Sequence variants of an antibody Fv against an HTH arsR-type domain-containing protein

The target was an HTH arsR-type domain-containing protein from Pseudomonadota: MTFRKTISSDIAQCSTSSHGAATDVLALSQSDVAVLAETFRLLGDQSRLKILLHCMRGSVAVGDIADSLDLSQSLVSHHLRLLRGARLVRGERQSKHIFYGIADQHVSQVLQDMASHISEDRSDD

The starting Fv, numbered sequentially along each chain, was: VH: QVQLVQSGAEVKKPGSSVKVSCKASGYSFRLSDIHWVRQAPGQGLEWMGIIEILIDARYYNQRFKGRVTITADESTSTAYMELSSLRSEDTAVYYCARQPGLFSYSFYWGQGTLVTVSS VL: DIVMTQTPLSLSVTPGQPASISCRSSQSLVFSYESNYIHWYLQKPGQSPQLLIYKTSNRASGVPDRFSGSGSGTDFTLKISRVEAEDVGVYYCMQGAYSQPTFGQGTKLEIK

Modelled complex:
């Protein structure tokens, strides 16, 4: 008898889960919660978050990320390995370079929603 | 009403610099990206560079290599583009353009600033 | 750098007739979950550029439904089903799939 069941009832349209997808978010296992918590912890580093936000604009090579953010290529590569391991970015070889972008639409939407959230109170001022 | 108001037309001599301002209003300046685009007389649009204000990132079209500097002042909601070592071929209308959100391509354009480089 | 090539560079159209503008990229614009993202702008005489189509096929707010966009990979098209006098200007495609956006050369549309 959990709060999640009540939420699922209230969102009956979502829980029509012609797929299990809608209920998957609300029915996270203990290990899923641990993975999610680690994912958000990775976003807490300012340089790593800036790299991720820069990748939201489009595909970009390591050297260009480093130049744009005034960071070393070794530091950028380190952060990209962490972000890729957490499935927040995806790398793809194009010609002689590896380009990085946001892994999927869900990652993009979360970042967009949080960016919008932090600016809303200022709009009202 | 989103507005981008640019500084007025300028006449410059070769070898000098120009700094064009772009004052924004009607939106959250910090979350928008500001592009700079120029258009030489009778020619197409040429992208010059961008400032991503939220993350303090800047990058430039390599064709301008070292001659362009883009800055922003959040306290005045104003972006600047400075072009140094001016040549006659730098005569153009310079636009600032706001990219409203991280995923929006509905750019809002300033009115343009004519920069004329002549002796 | 990704080069965007527009054809034709100039187009003269009788009012009420269709028009079609092609834009080709030097590399595929497909990446990850987002693919084929190009945008179309119209610069009317004496004005700043204005968005017509975003993300290949979506009309911007206030744009008449006689404008449509399509394409994928490297080949993209803007169509105007019935050209009107107010459609005069220069049309630009722009790619936003990579961090440095690039514009096509422009296509000037005139009424004949």

All structures and binding outcomes below were predicted by computation, and none was measured.

The first variant changed light-chain Ala97 to Ser in CDR-L3, where the alanine shared a backbone hydrogen bond with target Ser59. The binder bearing this mutation was predicted to perform like the starting design, which was retained. The bond persisted, as expected for one that uses no side-chain atoms, although light-chain Ser99 lost contact with target Val60.

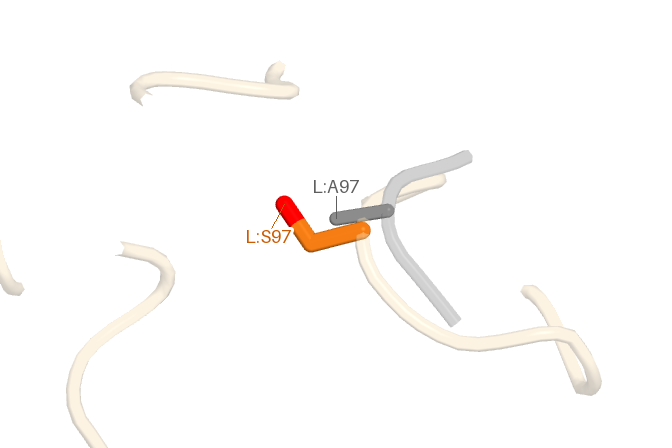
Light-chain Ala97 to Ser, with the old side chain gray and the new one orange; target residues, blue in other close-ups, are too distant to appear. Each close-up shows one of several predicted models, with close polar atoms joined by dashes; some don't hold up in repeat predictions, and the text doesn't count them.

The next variant combined heavy-chain Ala57 to Asn, heavy-chain Arg58 to Gln and light-chain Ser32 to Trp. In CDR-H2, Ala57 had rested against target Ser68 and Leu69, and Arg58 had bonded to Ser68 backbone to backbone. Ser32, in CDR-L1, had grazed target Arg90, Ile102 and Ala103. Carrying these mutations, the binder formed a far weaker predicted interaction than the starting design. No reliable binding pose emerged, and the loss could not be assigned to any one mutation.

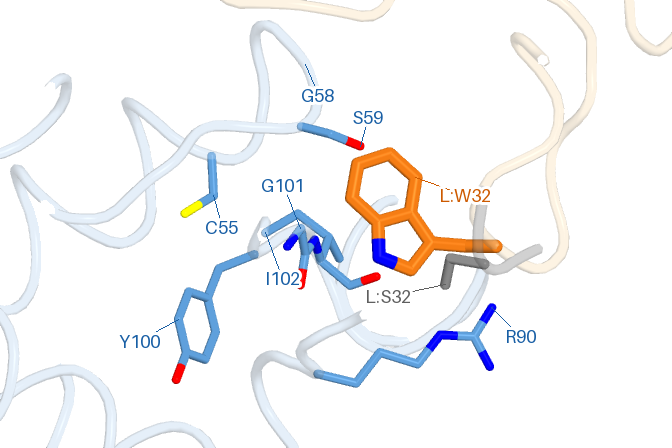
Light-chain Ser32 to Trp, with target residues including Ser59, Arg90, Tyr100 and Ile102.

Light-chain Ala97 to Leu returned to the position whose backbone bonded to target Ser59. The calculations suggested better binding, and this variant became the best design so far. Leu97 kept the bond and also laid its side chain against Ser59, plausibly filling space that alanine and serine could not. Elsewhere, light-chain Ser32 and Ser99 gained hydrogen bonds to target Glu92 and Asp64, respectively, while light-chain Tyr33 lost its packing against target Ile102, Asp104 and Gln105.

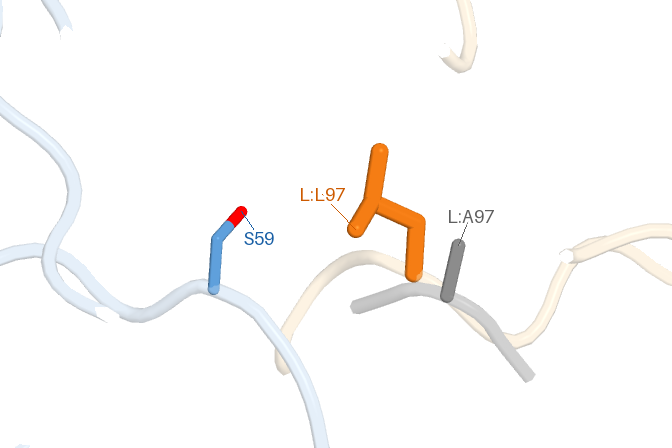
Light-chain Ala97 to Leu, beside target Ser59.

Light-chain Phe31 to Lys replaced a CDR-L1 ring that lay against target Ser59, Arg90, Glu92, Tyr100 and Gly101. The mutation was evaluated for its effect on binding, and the prediction was strongly unfavorable. The binder could no longer be placed with confidence. A flexible, charged chain probably could not cover this patch as the flat ring had.

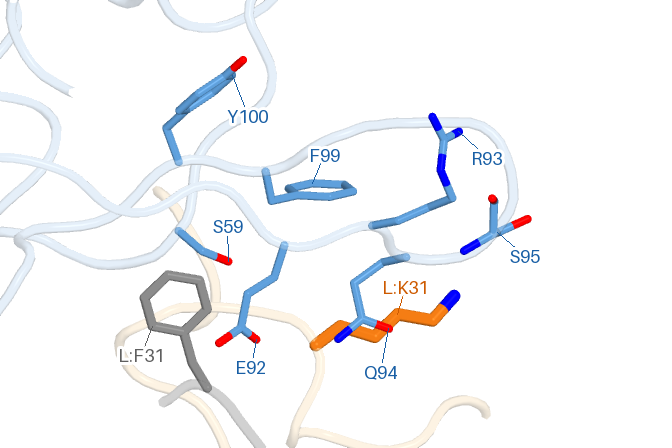
Light-chain Phe31 to Lys, overlaid on the earlier design's pose, with target residues including Ser59, Glu92 and Tyr100.

Another variant joined heavy-chain Ala57 to Leu with light-chain Ser32 to Leu and Leu97 to Lys. Ala57 had contacted target Ser68 and Leu69, Ser32 had hydrogen-bonded to target Arg90 and Glu92, and Leu97 had engaged target Ser59 through both backbone and side chain. With these mutations, the modelled complex seemed much more loosely bound than the best design so far. Its pose was uncertain. Losing the serine hydroxyl or the Leu97 packing may have contributed, but the effects were not separable.

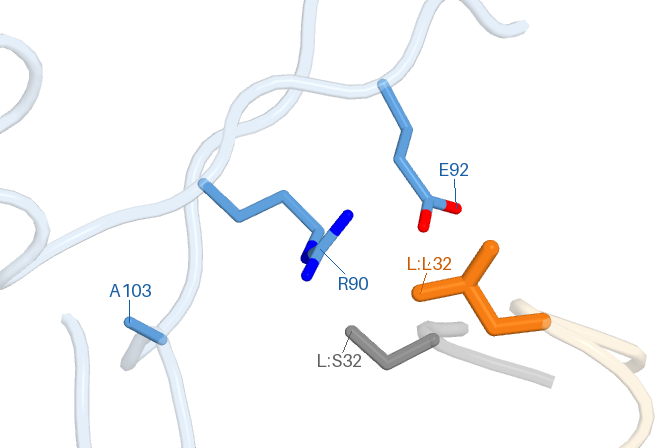
Light-chain Ser32 to Leu, overlaid on the earlier design's pose, with target Arg90, Glu92 and Ala103.

Heavy-chain Ile55 to Ser altered a CDR-H2 residue nestled among Lys50, Leu53, His54 and Leu69 on the target's helices. Under this mutation, predicted affinity fell sharply. No dependable pose was found, and the small, polar serine presumably could not supply the hydrophobic packing of isoleucine.

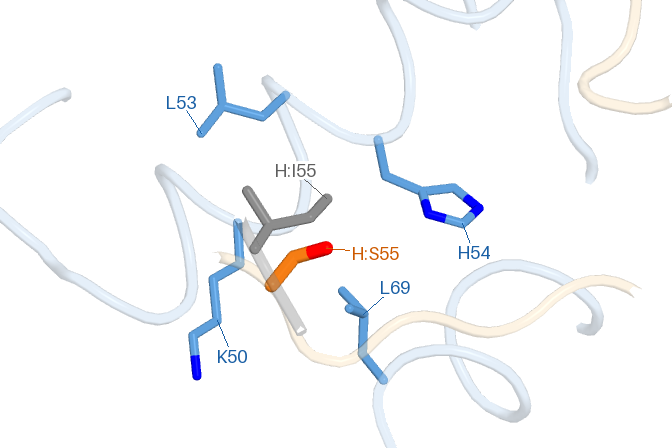
Heavy-chain Ile55 to Ser, with target Lys50, Leu53, His54 and Leu69.

Light-chain Ser32 to Tyr changed only the serine that hydrogen-bonded to target Arg90 and Glu92. The binder bearing it was predicted to underperform the best design so far. The tyrosine leaned against Arg90 but made neither bond. The binder shifted, bringing heavy-chain Leu102 against target Arg57 and breaking the bond between light-chain Ser99 and target Asp64. A small polar residue apparently suited this charged surface better than a bulky ring.

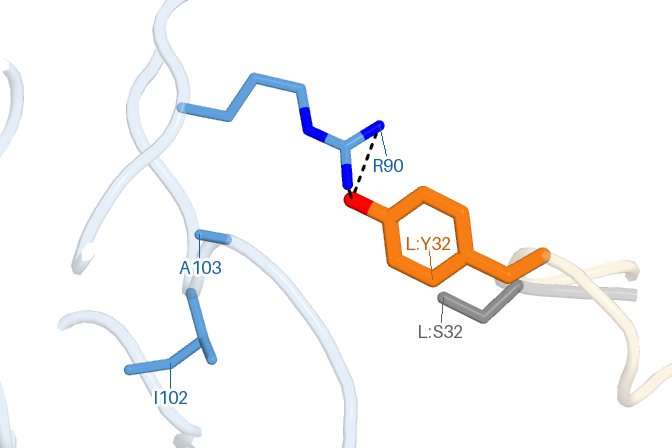
Light-chain Ser32 to Tyr, with the earlier binder overlaid on the new pose, near target Arg90, Ile102 and Ala103.

Light-chain Tyr98 to Arg replaced a CDR-L3 residue that hydrogen-bonded to target Gln94 and lay against it and target Phe99. Carrying this mutation, the binder formed a far stronger predicted interaction and became the best design so far. Arg98 retained a bond to Gln94 and contact with Phe99, and added both a hydrogen bond and packing with target Ser59, although light-chain Ser99 lost its bond to target Asp64. Arginine's reach and multiple hydrogen-bond donors probably let it link the target's loop and strand residues.

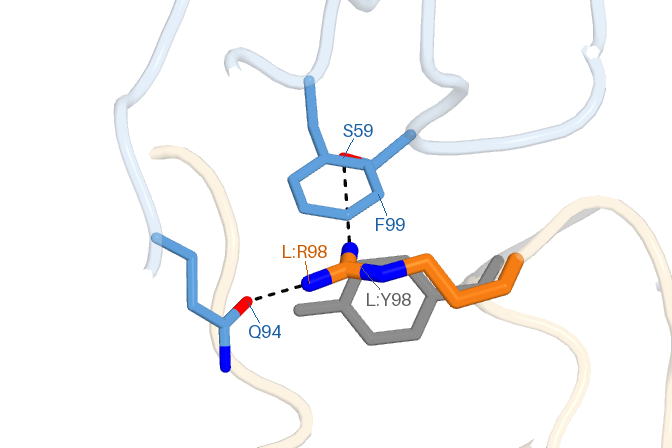
Light-chain Tyr98 to Arg, with target Ser59, Gln94 and Phe99.

Heavy-chain Gly101 to Ile added a side chain at a CDR-H3 position with no persistent target contact. The calculations suggested essentially unchanged binding, and the variant was set aside. The isoleucine also found no steady partner, which may explain the result.

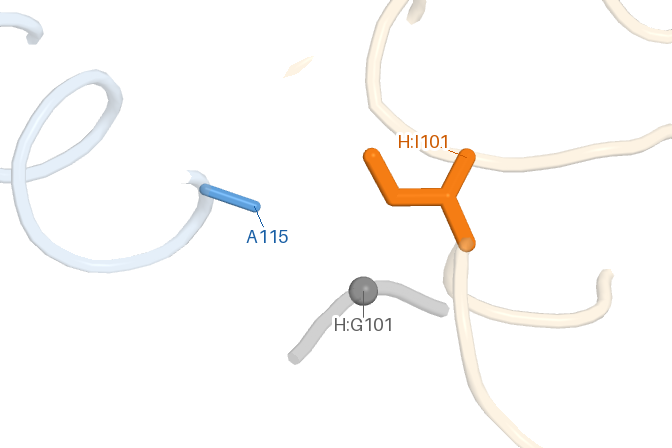
Heavy-chain Gly101 to Ile, with the earlier binder overlaid on the new pose, near target Ala115.

Light-chain Gln95 to Leu, in CDR-L3, likewise changed a residue without a steady target contact. Its computed effect on binding was strongly unfavorable. Leu95 did not engage the target either, but the binder moved, heavy-chain Tyr59 lost its hydrogen bond and packing with target Asp64, and light-chain Leu97 lost its backbone bond to target Ser59. The glutamine may have supported the loop's shape from within the antibody.

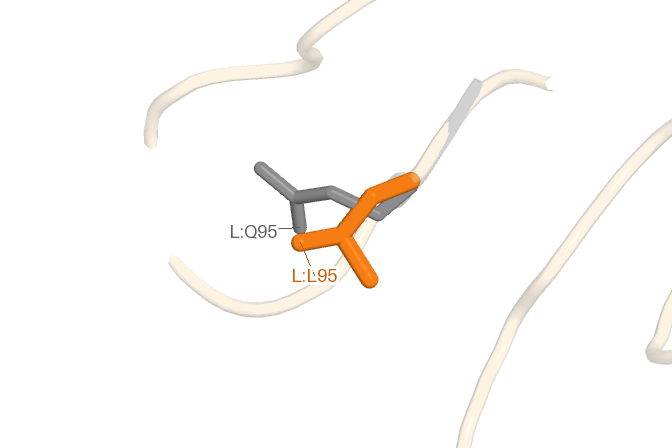
Light-chain Gln95 to Leu, with the earlier binder overlaid on the new pose and no target residue near enough to draw.

Heavy-chain Gln99 to Glu altered a CDR-H3 residue that had hydrogen-bonded to target Arg57 at the start but had no stable contact in the best design so far. With this mutation, the modelled complex seemed about as tightly bound, and the variant was not adopted. Glu99 formed a salt bridge with Arg57, whose benefit was perhaps offset by the cost of removing water from the charges.

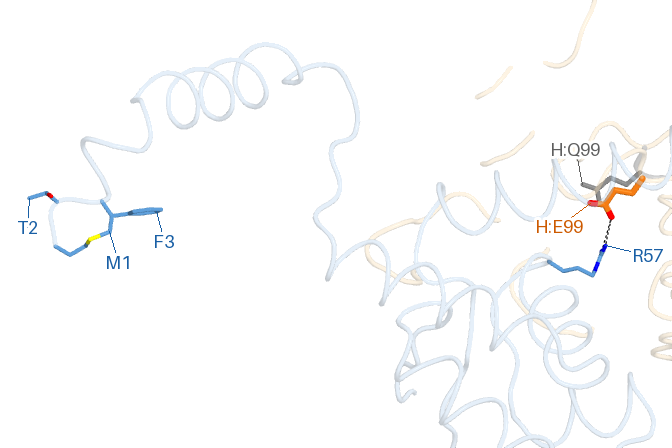
Heavy-chain Gln99 to Glu, with target Met1, Thr2, Phe3 and Arg57.

Heavy-chain Ala57 to Gly removed the methyl group next to target Ser68 and Leu69. Predicted affinity held steady under this mutation, and alanine was kept. Glycine only brushed the two residues, suggesting that the methyl contributed little.

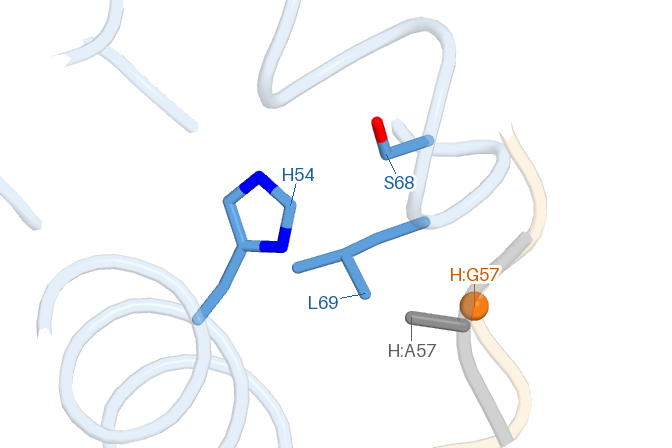
Heavy-chain Ala57 to Gly, with target His54, Ser68 and Leu69.

Heavy-chain Asp33 to Leu and Ser104 to Tyr were then combined with light-chain Arg98 to Leu. Neither heavy-chain residue had a steady contact at this stage, whereas Arg98 engaged target Ser59, Gln94 and Phe99. The binder bearing these mutations underperformed the best design so far in the prediction. In a shifted pose, Leu33 had no stable partner, Tyr104 grazed target Ser116, and Leu98 kept only the Phe99 contact. Light-chain Phe31 also left target Arg90 and met target Phe99. Loss of the arginine's hydrogen bonds was a plausible cause, though it was not isolated.

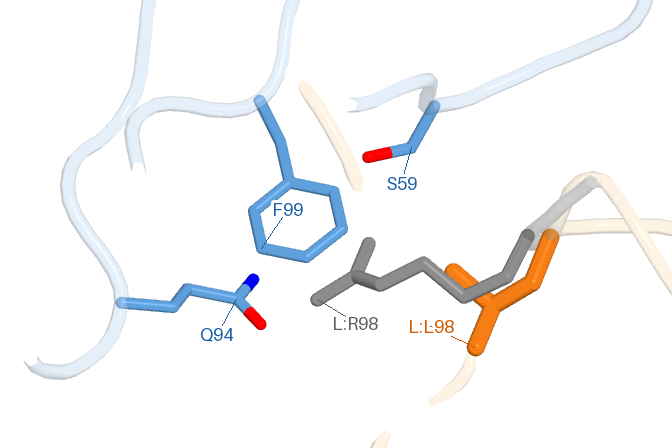
Light-chain Arg98 to Leu, with target Ser59, Gln94 and Phe99.

A CDR-H3 variant combined heavy-chain Gln99 to Glu, Gly101 to Ile and Phe103 to Gly, at positions that by then had no persistent target contacts. Carrying all three, the binder formed a stronger predicted interaction and became the best design so far. Glu99 made a salt bridge with target Arg57, Ile101 lightly touched target Gln112, and Gly103 had no steady partner. The pose shifted, and heavy-chain Leu102 gained contact with target Ala115. Because the first two mutations had each been neutral alone, the glycine may have let the loop resettle, but the gain could also have required the combination.

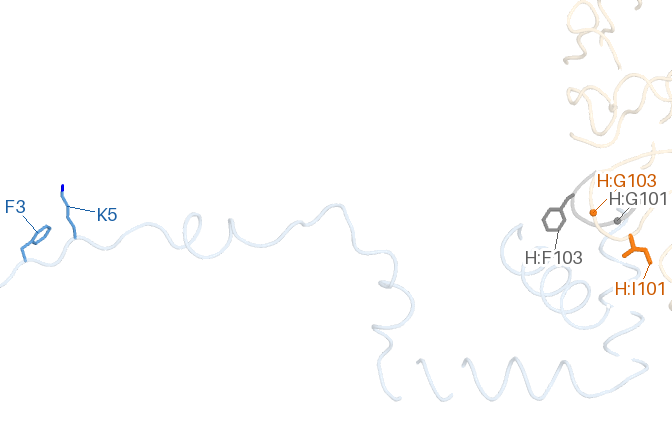
Heavy-chain Phe103 to Gly and Gly101 to Ile, with target Phe3 and Lys5.

Light-chain Val30 to Glu changed a CDR-L1 residue in marginal contact with target Glu92. The calculations suggested unchanged binding, so valine stayed. Glu30 only skimmed target Gln94, while light-chain Tyr37 gained contact with target Gly58. The position probably lay too near the interface's edge to matter much.

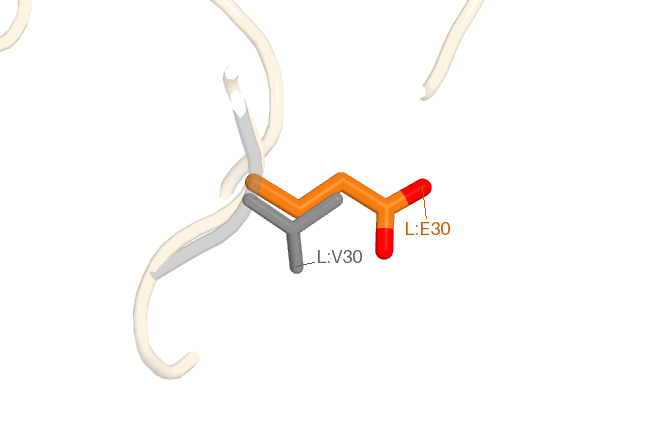
Light-chain Val30 to Glu, with no target residue near enough to draw.

Heavy-chain Arg58 to Leu replaced the residue that shared a backbone hydrogen bond with target Ser68. Its effect on binding was computed to be neutral, and arginine was retained. Leu58 made the same bond, which apparently did not depend on the arginine side chain.

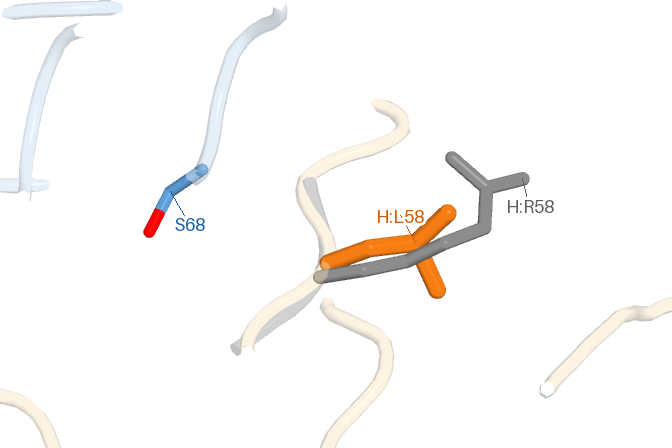
Heavy-chain Arg58 to Leu, beside target Ser68.

The best design overall carried light-chain Ala97 to Leu and Tyr98 to Arg, together with heavy-chain Gln99 to Glu, Gly101 to Ile and Phe103 to Gly. It was predicted to bind far better than the starting design, through a confidently modelled interface. Its sequence was: VH: QVQLVQSGAEVKKPGSSVKVSCKASGYSFRLSDIHWVRQAPGQGLEWMGIIEILIDARYYNQRFKGRVTITADESTSTAYMELSSLRSEDTAVYYCAREPILGSYSFYWGQGTLVTVSS VL: DIVMTQTPLSLSVTPGQPASISCRSSQSLVFSYESNYIHWYLQKPGQSPQLLIYKTSNRASGVPDRFSGSGSGTDFTLKISRVEAEDVGVYYCMQGLRSQPTFGQGTKLEIK

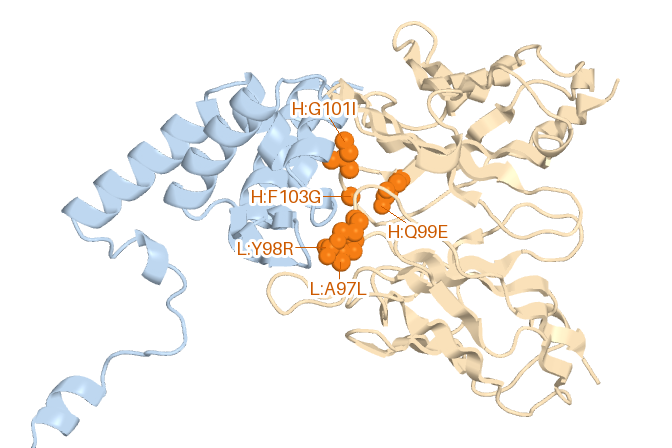
The whole final complex, with the target pale blue, the binder pale orange and the side chains that differ from the start as orange spheres.

Against this target, the predictions favored two hydrophobic anchors: an aliphatic side chain at heavy-chain 55, against the helical patch around target Leu53 and Leu69, and an aromatic ring at light-chain 31, against target Ser59, Arg90, Glu92 and Tyr100. Near the ring, they favored a small polar residue at light-chain 32, leucine at light-chain 97 with its backbone bonded to target Ser59, and especially arginine at light-chain 98, hydrogen-bonding to target Ser59 and Gln94. The preferred design also met target Arg57 with acidic heavy-chain Asp33 and Glu99, although adding Glu99 alone gave no gain. It bonded heavy-chain Tyr59 to target Asp64 and set heavy-chain Leu102 against target Gln112, Ala115 and Ser116. Heavy-chain 57 and 58 and light-chain 30 tolerated the single mutations tried. The predictions argued against making either anchor polar, placing a bulky residue at light-chain 32, or exchanging light-chain Gln95 for leucine, even though that glutamine made no steady contact with the target.